The target is a bacterial CARDB domain-containing protein: MTTGRLGAVDLSATTNTLVYTVPASTIATVSINVANRNATPIAIRLAHLNGAIGTLGNEDYIEYDFVIPGNETLERTGIVMAATHTIVAYSDTANVSVQVYGWEELT

The starting binder is a nanobody (VHH): QVQLVESGGGLVQSGDSLRLSCTASGRISSFQVVGWYRQAPGKRRELVADIYRDGATNYADSVKGRFTISRDNTKDTVYLQMNSLKPEDTAVYYCNASGYTDRDVYWGKGTQVTVSS

Predicted starting complex, target first:
């Protein structure tokens, strides 16, 4: 059972990036924090997939081109994930930090 | 650029076995996860089984106990042993290899599996 920071990435521009995958035989309850390290606004996408990054579809998005003002953050909480579920993040601009944190429980 | 080539599909009868192979043109061990998906007519593509870099495996509930995924890193090949096949297993089976970004995701063209009653 793991608690705390489960995944973290510094995003490249215009690239969907895997942040976190729930391990086998595990459920997770997580929050996602996105920090815009630019002085100007950026647009981000957050997705919760029931599988690997290659299966990303439109139904997986929980944020799509959401604007974060310069030097501000976005947090989304209460995301419940089953084994092999993933969090995928994207930004139109580099210098964007994404963390997934929370708690894992063996099933 | 990695190419994935599936083989081993075909027409079989209920209760038969088949073994699918997926050979990569690059190092299969460099991906986070490799696996098999299937799509039946009129249905969404679904995960069948996958195997992670550390060797952990996952199976869809509908195939658990009947199908086994395995990997041979020296041949850059992933296998799906399909036992006790049912008509419900009829689908096109696709190999997938997924890295850490959408720039390292590859799909095969698929191989048809048909199980007659």
């Amino acid at each position: 059972m793991t608690t705390g920071r489960l995944g973290a990435v510094d995003l490249s521009a215009t690239t969907n990036t895997l942040v976190y995958t729930v391990p086998a035989s595990t459920i997770a309850t997580v929050s996602i924090n996105v920090a815009n390290r630019n002085a100007t606004p950026i647009a981000i996408r957050l997705a919760h997939l029931n599988g690997a990054i290659g299966t990303l579809g439109n139904e997986d998005y929980i944020e799509y081109d959401f604007v974060i003002p310069g030097n501000e953050t976005l947090e989304r909480t209460g995301i419940v994930m089953a084994a092999t579920h993933t969090i995928v993040a994207y930004s139109d601009t580099a210098n964007v930090s994404v963390q997934v944190y929370g708690w894992e429980e063996l099933t | 650029q990695v190419q994935l080539v599936e083989s081993g599909g075909g027409l079989v009868q209920s209760g038969d076995s088949l073994r699918l192979s997926c050979t990569a043109s690059g190092r299969i061990s460099s991906f986070q996860v490799v696996g098999w998906y299937r799509q039946a007519p009129g249905k969404r593509r679904e995960l069948v089984a996958d195997i992670y870099r550390d060797g952990a495996t996952n199976y869809a509930d509908s195939v658990k106990g009947r199908f086994t995924i395995s990997r041979d890193n020296t041949k850059d090949t992933v296998y799906l042993q399909m036992n006790s096949l049912k008509p419900e297993d009829t689908a096109v089976y696709y190999c997938n290899a997924s890295g850490y970004t959408d720039r390292d995701v590859y799909w095969g063209k698929g191989t048809q599996v048909t199980v007659s009653s």

Residues are numbered sequentially along each chain, not by an antibody scheme. The site combines target strand residues, including Thr17, Leu18, Thr21 and Thr84, with loops around Asn16, Ala24 and Gly54. Binder CDR3 residues 100 to 103 run along target residues 15 to 18, pairing backbone to backbone. CDR1 and CDR2 reach target Thr21 and Thr84, while framework Tyr37 and Trp107 rest against target Thr55.

Each round modifies the parent sequence, meaning the best design so far. All structures and outcomes here are computed predictions, not laboratory measurements.

## Round 1: V105T

The CDR3 substitution V105T is predicted to diminish binding and is dropped. Both valine and threonine lie against target Gly54. Their shapes are similar, so the cost may come from putting a hydroxyl where a methyl group sat.

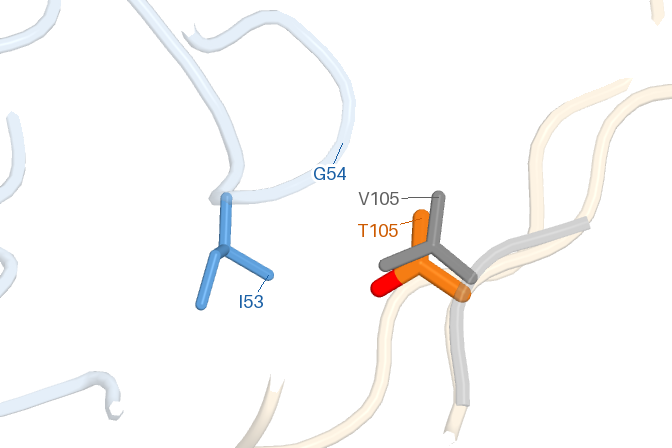
V105T beside target Ile53 and Gly54, with the old side chain gray, the new one orange and target residues blue. The close-ups each come from a single predicted structure, whose polar contacts are dashed; the text goes by what most predictions agree on, which may be fewer bonds.

## Round 2: T101P/R103Y

With T101P/R103Y in CDR3, predicted affinity is far lower. In the parent sequence, Thr101 touches target Thr15 and Thr17, and Arg103 hydrogen-bonds to Thr15. The variant cannot be placed reliably on the target, and this round alone cannot apportion the blame.

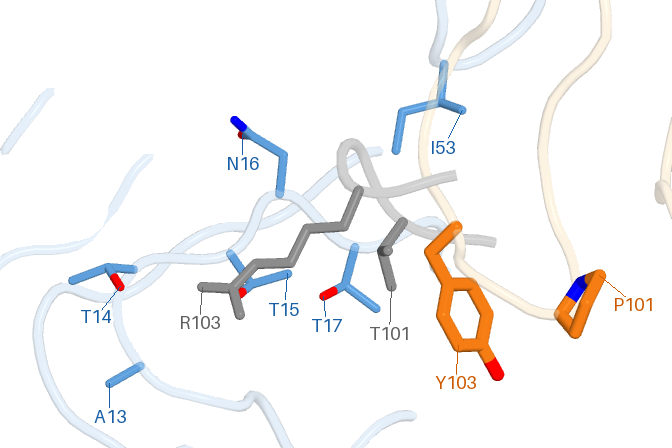
T101P/R103Y overlaid on the parent pose, near target Thr15 and Thr17.

## Round 3: D102E/V105A

The CDR3 pair D102E/V105A is predicted to be strongly deleterious. Binder Glu102 keeps the hydrogen bonds that aspartate makes with target Asn16, while Ala105 only grazes target Gly54. The longer acid may fit awkwardly, or alanine may leave a gap, but the two effects are not separated.

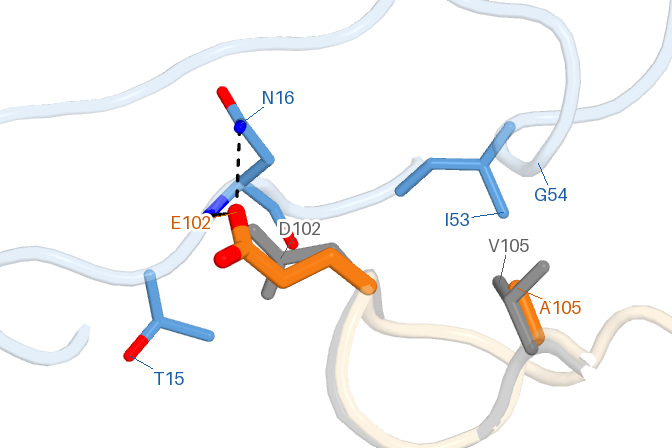
D102E/V105A with target Asn16 and Gly54.

## Round 4: T101P

On its own, T101P is predicted to diminish binding sharply. The threonine that lay against target Thr15 and Thr17 is gone, and no dependable binding mode emerges. Proline restricts the backbone and probably disturbs the pairing made by its neighbors, binder Tyr100 and Asp102. It could account for round 2 without R103Y.

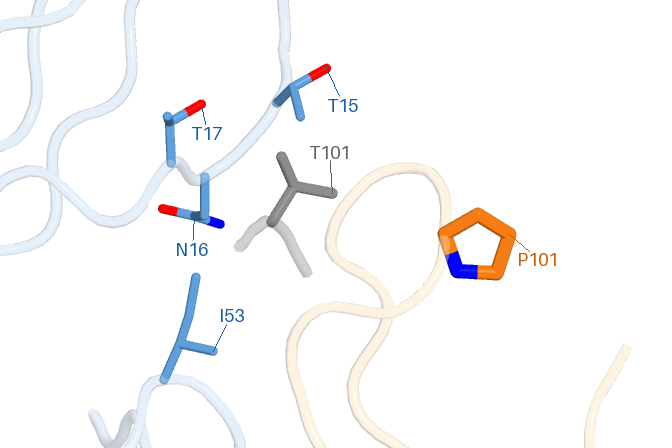
T101P overlaid on the parent pose, beside target Thr15, Asn16 and Thr17.

## Round 5: D102M

D102M gives much lower predicted affinity. Binder Asp102 hydrogen-bonds to both the backbone and the side chain of target Asn16, whereas the methionine variant has no trustworthy placement. A nonpolar side chain presumably cannot serve this polar spot.

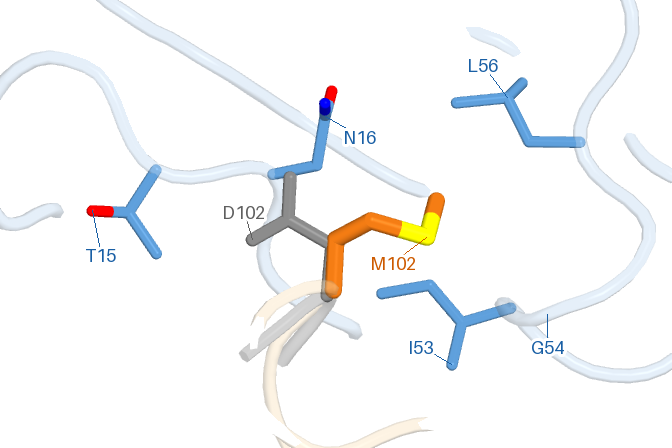
D102M with target Thr15, Asn16 and Ile53.

## Round 6: R103K

R103K is predicted to boost binding, and this variant becomes the parent sequence. Lysine still rests on target Thr15 but lacks arginine's hydrogen bond to it. Elsewhere, binder Ser98 gains a hydrogen bond to the backbone of target Gly54. The slimmer side chain may let CDR3 settle better while keeping its positive charge.

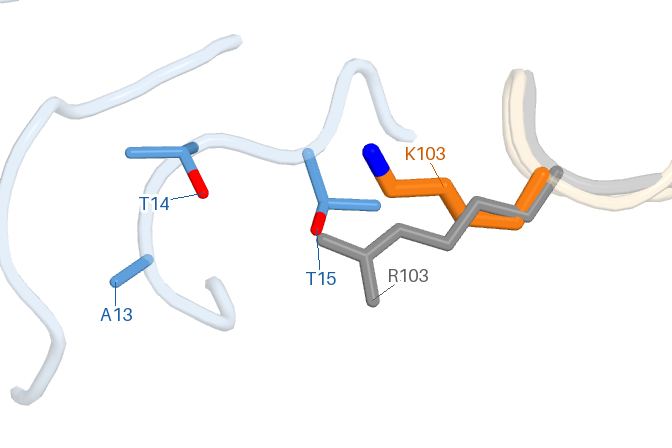
R103K beside target Ala13, Thr14 and Thr15.

## Round 7: D102N

Predicted affinity is far lower with D102N. Asparagine preserves the bonds to the backbone of target Asn16 but loses the one to its side chain, and binder Ser98 lets go of target Gly54. Since size hardly changes, the carboxylate itself appears to matter.

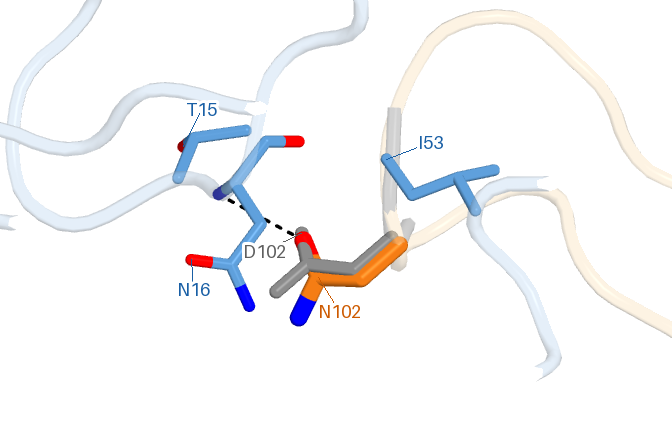
D102N with target Thr15, Asn16 and Ile53.

## Round 8: S98D/D102E

Together, S98D/D102E are predicted to diminish binding greatly. Binder residue 98, in CDR3, trades its hydrogen bond to target Gly54 for contact with Ala52 and Ile53. Glu102 retains the bonds to target Asn16, but neighboring Thr101 leaves target Thr17. Glutamate is now suspect twice, though never tested alone, and a charge beside nonpolar Ala52 and Ile53 could also be costly.

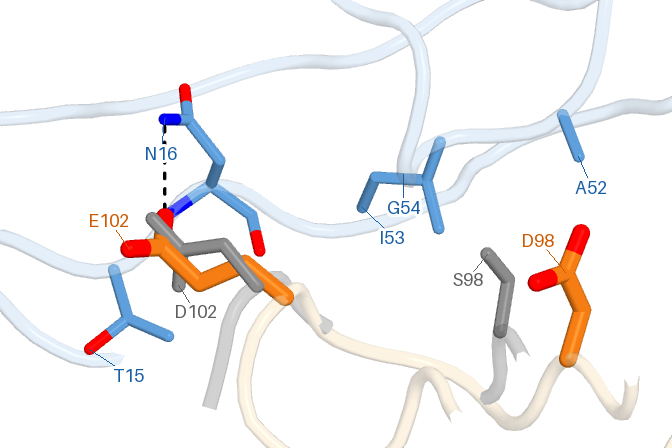
S98D/D102E with target Asn16, Ala52, Ile53 and Gly54.

## Round 9: Y100L

Y100L, in CDR3, is predicted to be deleterious. The backbone hydrogen bond with target Leu18 survives, but leucine does not reproduce tyrosine's packing against that residue. A broad ring seems to cover Leu18 better than a branched side chain.

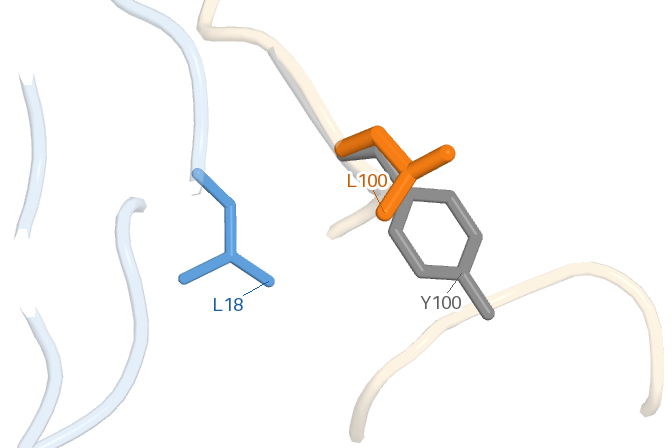
Y100L beside target Leu18.

## Round 10: K103E

The charge reversal K103E lowers predicted affinity. Either side chain touches target Thr15, so the contacts do not explain the difference. One possibility is that a second acid is unwelcome next to binder Asp102.

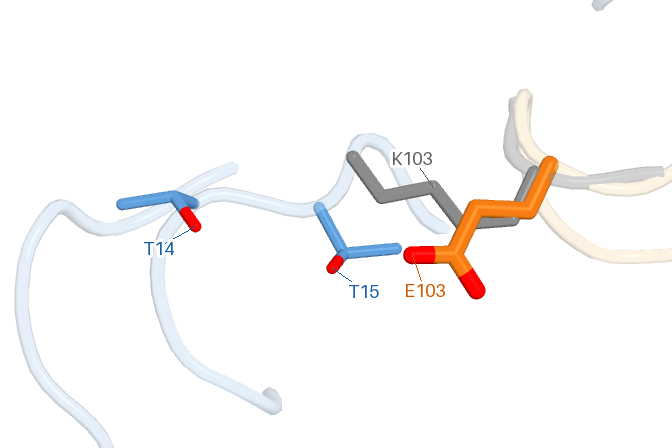
K103E beside target Thr14 and Thr15.

## Round 11: Y52I

In CDR2, Y52I is predicted to diminish binding. Binder Tyr52 lies against target Thr84 in the current parent sequence, while isoleucine finds no lasting partner. New contacts from binder Ala56 and Asn58 do not compensate, which suggests that the ring's reach is useful.

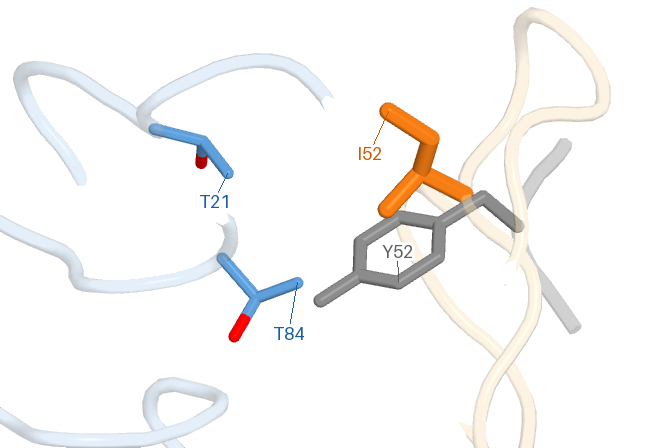
Y52I with target Thr21 and Thr84.

## Round 12: Q32Y/S98N

Predicted affinity is higher with Q32Y/S98N, and both substitutions join Lys103 in the parent sequence. In CDR1, Tyr32 gives up glutamine's hydrogen bond to target Thr21, instead touching Leu18 and bonding to the Ile53 backbone. Binder Asn98 keeps serine's bond to target Gly54 and adds contact with Ala52 and Ile53. Both now engage the same target loop, whose backbone offers partners for neutral polar groups, but neither can be credited alone.

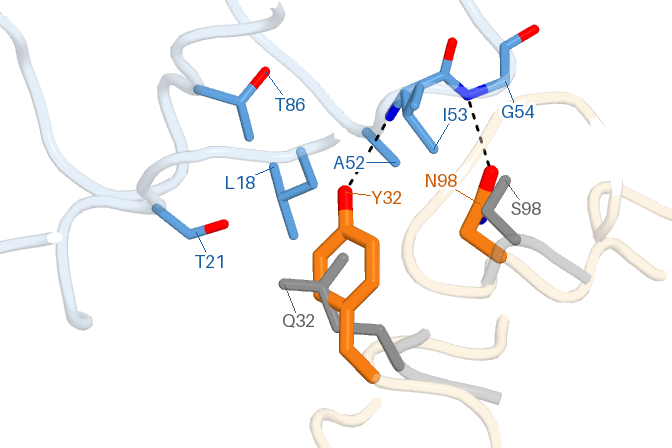
Q32Y/S98N with target Leu18, Thr21, Ala52, Ile53 and Gly54.

## Round 13: Y52F

Y52F is predicted to be beneficial and is carried forward. Phenylalanine covers target Thr21 and Thr84 just as tyrosine does, and binder Tyr32 gains a hydrogen bond to the backbone of target Gly51. The ring seems to be the useful part, and removing the hydroxyl may spare the cost of stripping water from it.

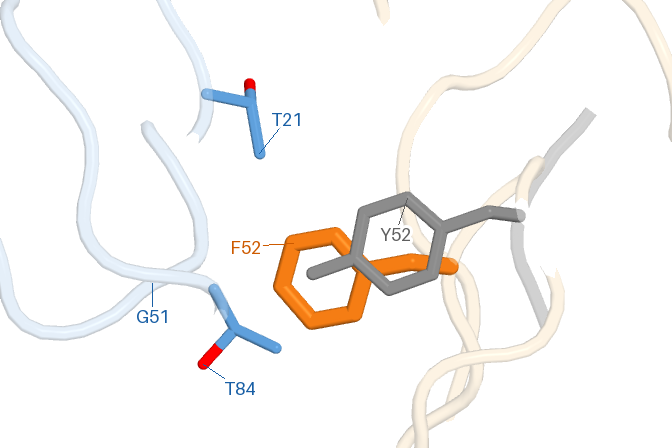
Y52F with target Thr21, Gly51 and Thr84.

## Round 14: Y32H

Y32H is predicted to be neutral, so the parent sequence keeps tyrosine. Histidine still touches target Leu18, but exchanges the bonds to the Gly51 and Ile53 backbone for packing and a hydrogen bond at Thr21. The two polar rings apparently find different contacts of similar worth.

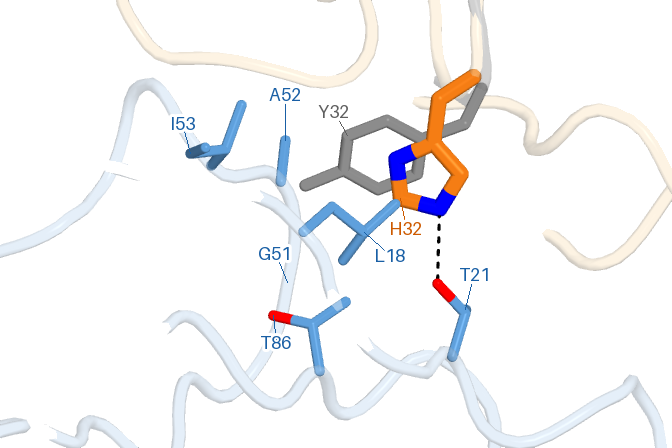
Y32H with target Leu18, Thr21, Gly51 and Ile53.

## Round 15: Y32K/F52L

For Y32K/F52L, predicted affinity is much lower. Binder Lys32 keeps contact with target Leu18 but loses Gly51 and Ile53. Leu52 no longer holds target Thr21 or Thr84, and CDR2 also loses its contacts with target Ala24. Removing both rings probably loosens two parts of the interface, though each one's share is unknown.

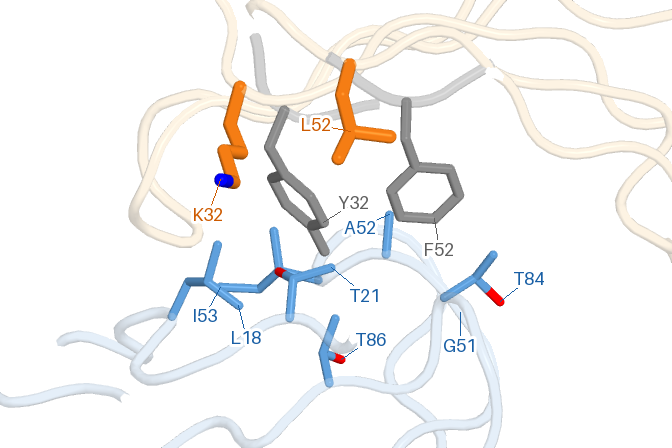
Y32K/F52L with target Leu18, Thr21, Ile53 and Thr84.

## Round 16: K103G

K103G is predicted to be severely deleterious. It removes the side chain that leans on target Thr15, and the binder's position becomes uncertain. Lost packing and a more flexible CDR3 are both plausible causes.

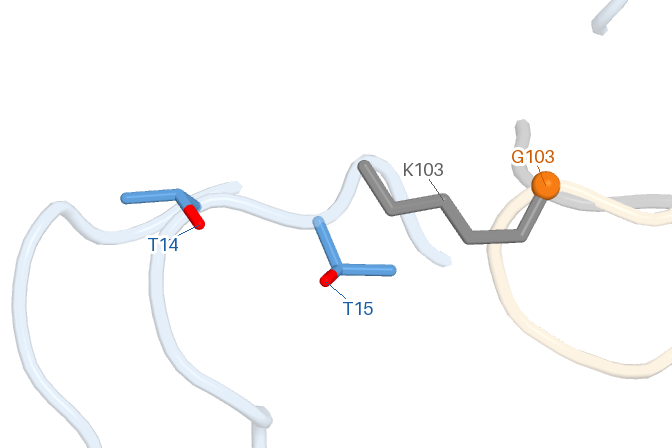
K103G overlaid on the parent pose, beside target Thr14 and Thr15.

## Round 17: D54Y

The CDR2 substitution D54Y is predicted to diminish binding greatly and is not kept. Binder Asp54 hydrogen-bonds to the backbone of target Ala24, whereas tyrosine makes no consistent contact. Binder Tyr32 and Val33 also lose contacts along target residues 51 to 53, suggesting that the disturbance spreads to CDR1.

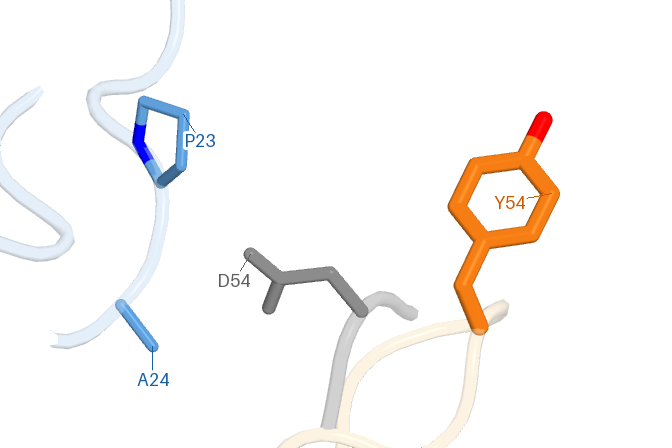
D54Y beside target Pro23 and Ala24.

## The resulting design

The best design carries Q32Y/Y52F/S98N/R103K. Its interface is modelled with confidence, and its predicted affinity is far higher than that of the starting binder.

Its sequence is: QVQLVESGGGLVQSGDSLRLSCTASGRISSFYVVGWYRQAPGKRRELVADIFRDGATNYADSVKGRFTISRDNTKDTVYLQMNSLKPEDTAVYYCNANGYTDKDVYWGKGTQVTVSS

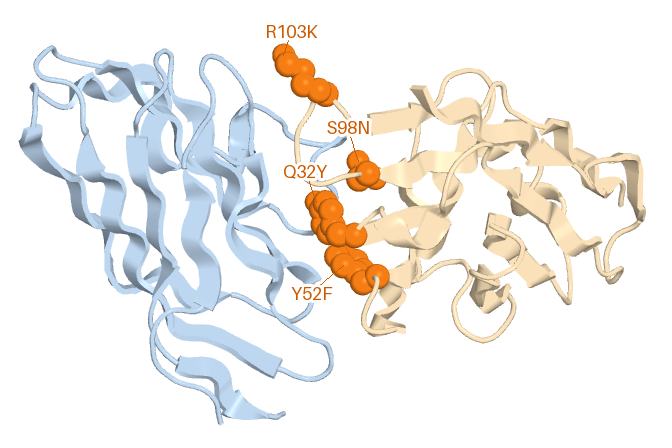
The final complex, with the target pale blue, the binder pale orange and side chains that differ from the start as orange spheres.

## What this target wants

The predictions favor a CDR3 that pairs with the backbone of target Asn16 and Leu18. Along that stretch they prefer a ring at binder position 100, threonine over proline at 101, aspartate at 102 for target Asn16, and lysine at 103 against target Thr15.

At the target loop from Gly51 to Gly54, they favor binder Tyr32 and Asn98 as a pair, combining packing with hydrogen bonds to the backbone, and valine over threonine at 105. Histidine serves about equally well at 32. In CDR2, they favor phenylalanine at 52 over target Thr21 and Thr84, and a short hydrogen-bond acceptor, aspartate, at 54 for target Ala24.

The changes to avoid, by these predictions, are proline or glycine where tried in the paired stretch, aliphatic replacements for the contacting rings, an acid at 103 and a bulky ring at 54. Binder Asp102 is best left alone, since even its closest amide relative is predicted to bind far more weakly.